Researcher: A phenylalanine sits in a loop between helices at this site on the Motilimonas competence protein ComFB. What are the sequences?

Target: MALGIDVHNFTEKYVSARFTELDLYRRFDSEFLQDLACIVLNKLPVHYIRYDVDMLCFISDEEKSTMKQQVADVVDESIAFLFDEKQMKFNRQEHKD

Starting minibinder: SPAARPRRLRVEVERRGDDLFARVELLDDPSVPVEAFAVYKESLKPGESVTLDAEVELDLGAKFNFVEVTLPDGRVVNLIIRVN

Predicted starting complex, target first:
Amino acid sequence: MALGIDVHNFTEKYVSARFTELDLYRRFDSEFLQDLACIVLNKLPVHYIRYDVDMLCFISDEEKSTMKQQVADVVDESIAFLFDEKQMKFNRQEHKD
Amino acid sequence: SPAARPRRLRVEVERRGDDLFARVELLDDPSVPVEAFAVYKESLKPGESVTLDAEVELDLGAKFNFVEVTLPDGRVVNLIIRVN
């Protein structure tokens, strides 16, 4: 823990939940999953908090649903990005002769 | 997915160092372009290449399909398949 104090980004909970919905912890190796998680978290708004109740008490069910959809969209976009990046690397190797 | 149906694929997977590459062809309907991304490189040894025909559940209306392909020796390759 780099700060030495107990804070966390609440958005990570929604990202982890989406990863679990897609079974990504089993499907992806750790290197790919780390790259994906970094891309996803850097594209999402941050919500640093000390206690989960501070976030849960202030957000409505509509706001939770919006956050979940935003996370799902960013995860899908980020998978597509990594997919396209890997495909471009493969195409370059096919043409290096 | 309720729209997923059994489909026949030709699958080629190759590991080049730390990179894993995949190609797929939808044998049931070759006019439908599909692309694949193999995501678990430890399934293959460095330099190994495998080609096989497999039957998998695919929803052609879905943006991504997460598919497991079992090799003849029992190893499993995890693929993401995109329908274009």

Modeller: That is the target's Phe28, which shares the site with Phe32, Phe83, Phe90 and several charged residues. Every structure and outcome here is computed, not measured. Edited residues always belong to the binder, and the partners they contact to the target.

Researcher: Does Glu35 to Asp with Val39 to Arg reduce affinity?

Modeller: Yes, predicted affinity decreases. These strand residues originally touch the target's Phe83 and Phe28, respectively. The variant has no reliable pose, so neither edit can be singled out.

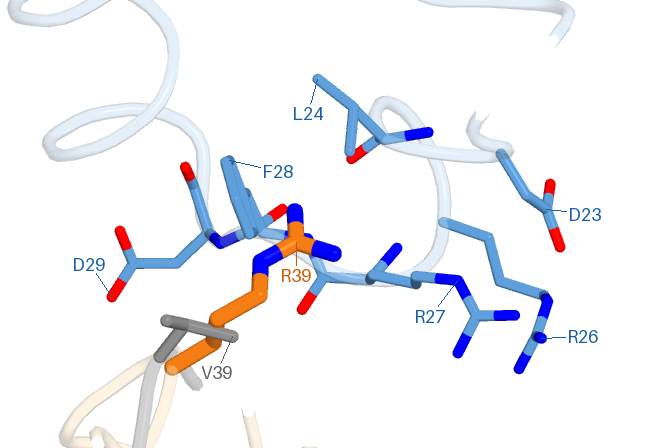
Val39 to Arg, overlaid on the earlier pose near target Phe28 and Asp29, with the old side chain gray, the new orange and the target blue. Throughout, dashed lines are the polar contacts of just the one model drawn; the discussion ignores those that don't recur across predictions.

Researcher: Is changing Val39, Phe66 and Glu68 all to Leu a gain or a loss?

Modeller: A predicted loss, again without a trustworthy pose. Leucine cannot keep Glu68's salt bridge to the target's Arg26, and may not match Phe66's reach across Leu24, Arg27 and Phe28.

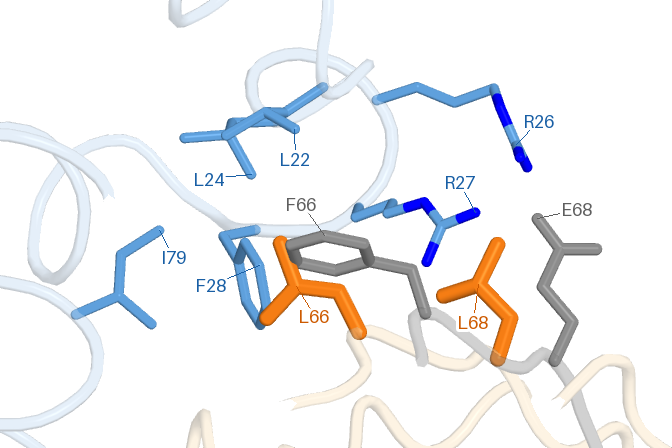
Phe66 to Leu and Glu68 to Leu near target Leu24, Arg26, Arg27 and Phe28.

Researcher: Would Glu35 to Asp, Phe37 to Ile and Lys41 to Arg bind less well than the incumbent?

Modeller: No, far better in the prediction, making this the new incumbent. Asp35 still touches the target's Phe83, and Ile37 keeps Phe32, Phe83 and Lys86 while adding Gln87. In a binder loop, Arg41 retains the salt bridge to Glu31 and gains a backbone hydrogen bond with Asp29. The fit may be closer, but the credit is shared.

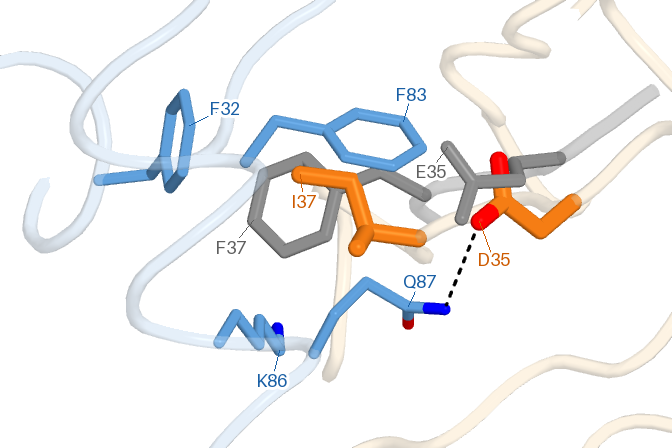
Phe37 to Ile and Glu35 to Asp beside target Phe32, Phe83, Lys86 and Gln87.

Researcher: If the incumbent acquires Arg82 to His, which way does binding move?

Modeller: Probably nowhere, so the incumbent stays. This strand position keeps its contact with the target's Phe83 but loses a salt bridge to Asp84, which appears dispensable.

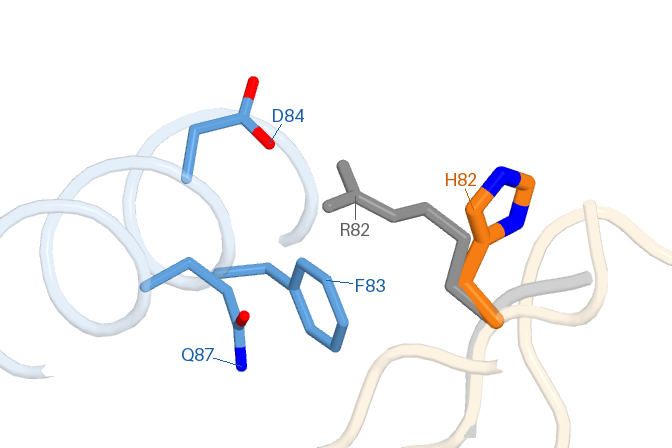
Arg82 to His near target Phe83 and Asp84.

Researcher: I'm considering ordering Glu14 to Val, Val39 to Arg and Leu79 to Phe together. Better or worse?

Modeller: Far worse, as modelled. Val14 gains the target's Phe90, and position 79 stays out of contact. The incumbent's Val39 rests against Phe28 and Phe32, with a backbone hydrogen bond to Asp29, whereas Arg39 only grazes Asp29.

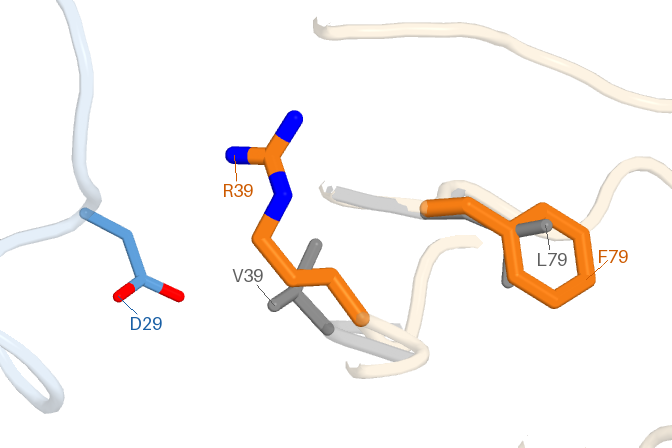
Val39 to Arg and Leu79 to Phe with target Asp29, the old binder overlaid on the new pose.

Researcher: My budget covers only improvements. Does Val39 to Arg alone qualify?

Modeller: It doesn't; predicted binding falls steeply. Arg39 hydrogen-bonds to the backbone of the target's Arg27 and leaves both aromatic rings. In this setting, the long charged chain seems unable to replace valine's compact packing.

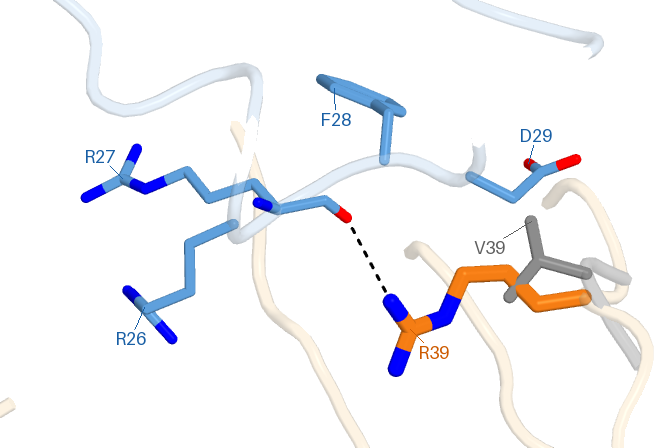
Val39 to Arg near target Arg27, Phe28 and Asp29, the old binder overlaid on the new pose.

Researcher: Does combining Arg16 to Met, Val39 to Arg and Lys45 to Ala reduce affinity?

Modeller: Yes, computed affinity drops sharply. Met16 trades polar bonds to the target's Gln93 and Asp97 for packing against Phe90 and Gln93, and position 45 has no lasting contact. Arg39 again misses the rings, which could be explanation enough.

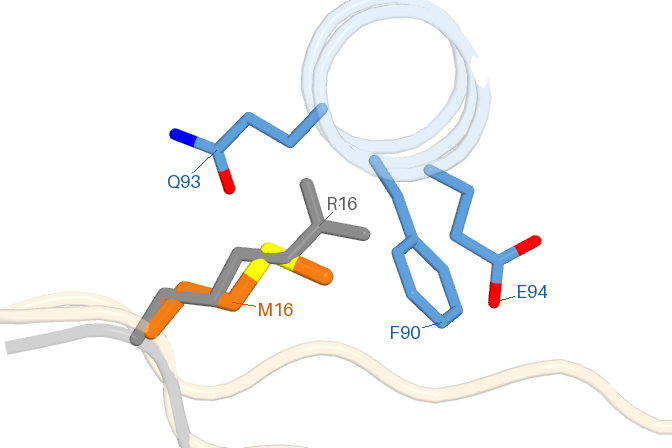
Arg16 to Met near target Phe90 and Gln93, the old binder overlaid on the new pose.

Researcher: Is Asn78 to Gln a gain or a loss?

Modeller: A large predicted loss. This strand residue keeps its hydrogen bond to the backbone of the target's Arg27, but its packing moves from Arg27 to Phe28. The binder's Val39 also loses its backbone bond to Asp29, so the extra methylene may push the strands out of position.

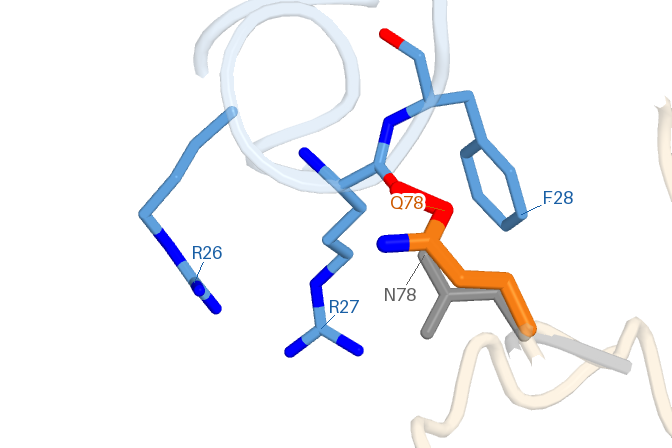
Asn78 to Gln beside target Arg27 and Phe28.

Researcher: Would Ile80 to Leu bind less well?

Modeller: No, about as well in the prediction, and the incumbent stays. From its strand, Ile80 touches the target's Phe28, Phe32 and Phe83, while leucine keeps only Phe83. A new salt bridge between binder Arg41 and target Asp29 may compensate.

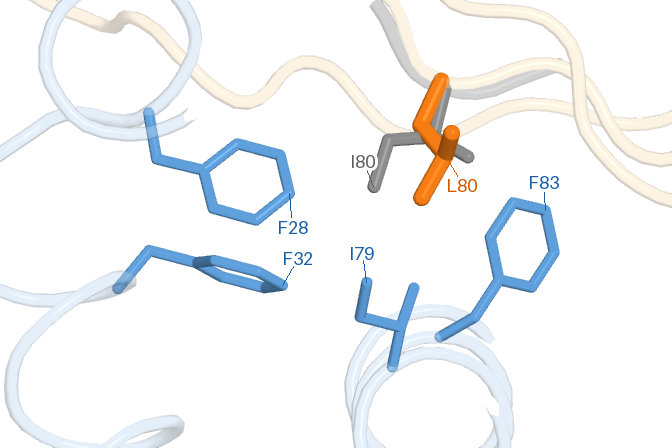
Ile80 to Leu among target Phe28, Phe32 and Phe83.

Researcher: With Arg16 to Met, Pro33 to Gly and Leu79 to Phe, which way does binding move?

Modeller: Upward, the prediction says, and all three carry forward. Met16 gives up arginine's polar bonds and just brushes the target's Gln93, while positions 33 and 79 make no steady contact. The contacts don't explain this gain.

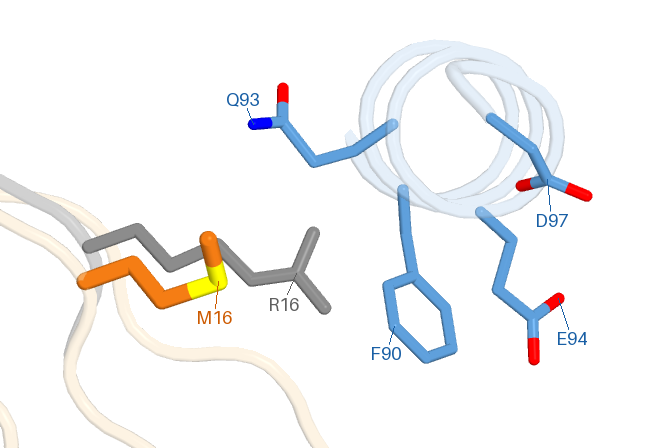
Arg16 to Met near target Phe90, Gln93 and Asp97.

Researcher: Would an order for Phe66 to Met, Asn78 to Thr and Arg82 to Ala get me a better or worse binder?

Modeller: A far worse one by prediction, with no dependable pose. The edits remove a ring spanning the target's Leu22, Leu24, Arg27, Phe28 and Ile79, an amide bonded to Arg27, and a side chain lying against Phe83. Their separate costs are unknown.

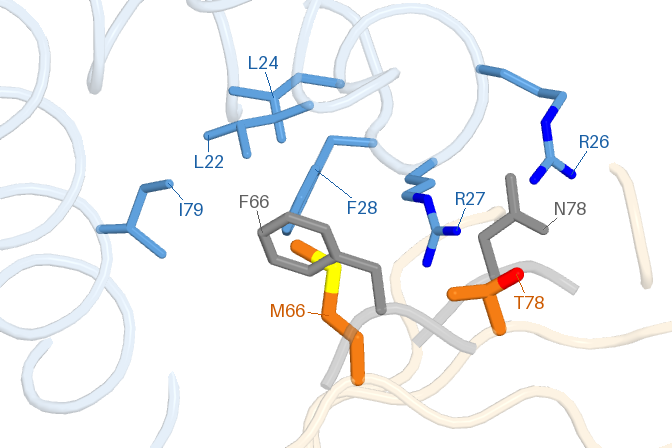
Phe66 to Met and Asn78 to Thr near target Leu24, Arg27 and Phe28.

Researcher: Does Val39 to Arg qualify for my budget on the present incumbent?

Modeller: It doesn't; modelled binding goes down. Here Arg39 keeps the target's Phe28 and Phe32, and swaps the backbone bond to Asp29 for a salt bridge. The binder's Ile37 loses Phe32 and Gln87, so accommodating arginine may cost its neighbours.

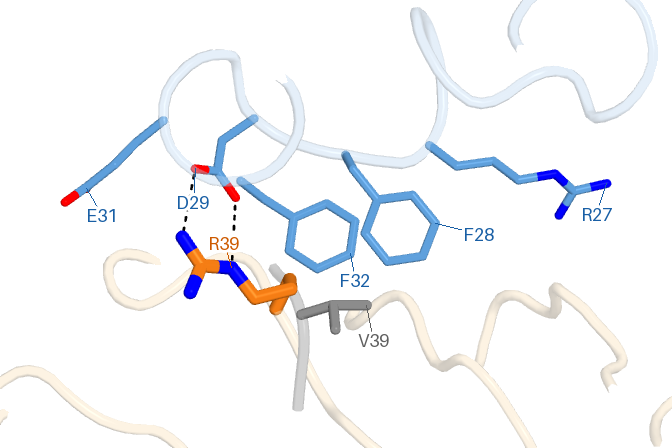
Val39 to Arg beside target Phe28, Asp29 and Phe32.

Researcher: Does Phe21 to Val with Arg23 to Tyr and Arg82 to Trp reduce affinity?

Modeller: Yes, predicted affinity plunges and the pose is uncertain. The binder's Phe21 and Arg23 cover the target's Phe90 from one strand, and the two arginines pair with Glu94 and Asp84. Losing that cover, losing the charges or adding bulk could each contribute.

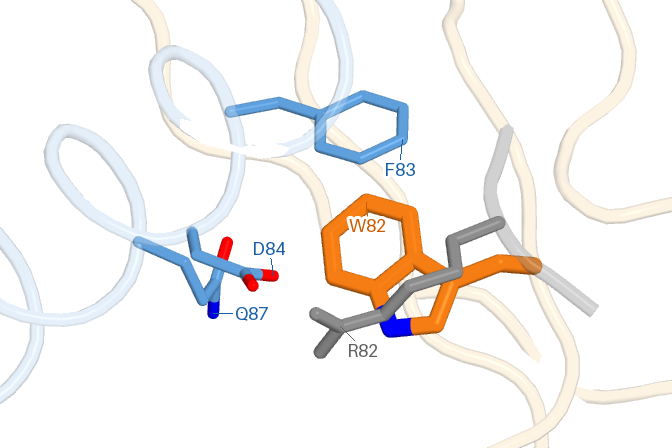
Arg82 to Trp near target Phe83, Asp84 and Gln87.

Researcher: Is Val24 to Pro a gain or a loss?

Modeller: A predicted loss. Neither residue has steady target contact, yet the binder's Phe21 loses Gln93 and Val39 loses its backbone bond to Asp29. Proline constrains a strand's backbone, so the effect is presumably indirect.

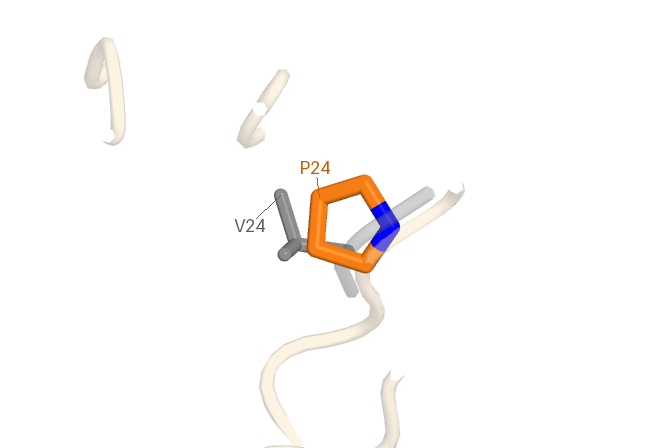
Val24 to Pro, with no target residue close enough to draw.

Researcher: Would Val39 to Arg with Tyr40 to Met bind less well?

Modeller: No, it is expected to bind better and becomes the incumbent. Arg39 lies against the target's Phe28 and Phe32 and forms salt bridges with both Asp29 and Glu31. In the adjoining loop, Met40 gives up tyrosine's contact with Asp29. Since Arg39 alone loses on the same background, replacing tyrosine makes the difference, perhaps by giving arginine room to reach both acids.

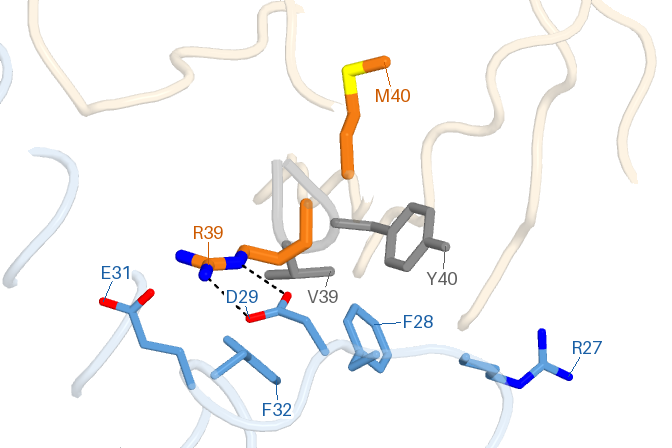
Val39 to Arg and Tyr40 to Met near target Phe28, Asp29, Glu31 and Phe32.

Researcher: If this incumbent acquires Val24 to Pro, which way does binding move?

Modeller: Upward in the prediction, so the edit is kept. Proline still makes no steady contact, and the binder's Phe66 loses its touch on Ile79 and a backbone bond to Arg27. Nothing in the contacts accounts for the reversal.

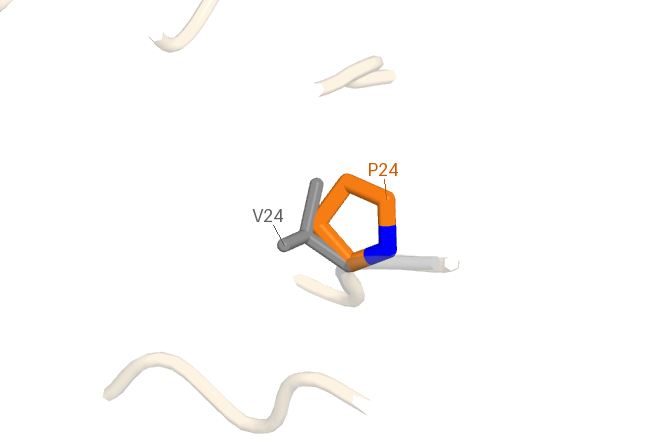
Val24 to Pro in the binder, with no target residue within drawing range.

Researcher: Which design is best overall?

Modeller: That last one, with a confident modelled interface and far better predicted binding than the start.

Final sequence: SPAARPRRLRVEVERMGDDLFARPELLDDPSVGVDAIARMRESLKPGESVTLDAEVELDLGAKFNFVEVTLPDGRVVNFIIRVN

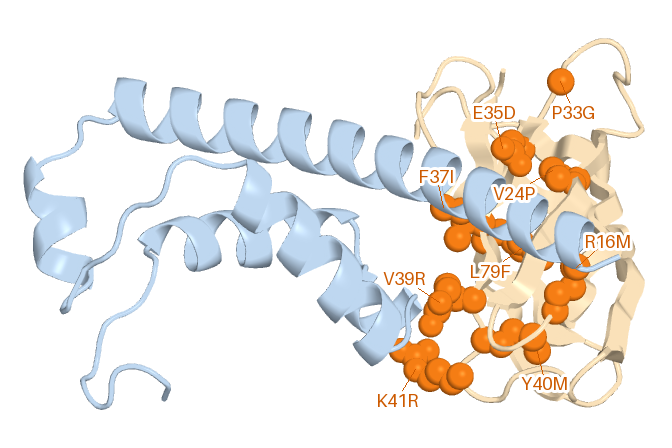
The final complex, with the target pale blue, the binder pale orange and side chains changed from the start as orange spheres.

Researcher: What does this target want from a binder?

Modeller: The predictions favor nonpolar cover for its exposed hydrophobic residues. The binder's Ile37 and Ile80 meet Phe83, Ile80 also reaches Phe28 and Phe32, Phe64 and Phe66 span the patch from Leu22 to Ala80, and Phe21 and Met16 cover Phe90. Around that, they favor complementary charges: binder Asp19, Asp35 and Glu68 face Lys89, Lys86 and Arg26, with Arg41 bonding to the target's backbone around Arg26.

Binder position 39 needs to pack against Phe28 and Phe32, using valine, or arginine when accompanied by Met40. Position 78 prefers the short amide of asparagine, while 80 tolerates leucine and 82 histidine. The predictions argue against Arg39 beside Tyr40, lengthening Asn78, or replacing Phe21 or Phe66 along with other contact residues. Proline at 24 is favored only in the background containing Arg39 and Met40.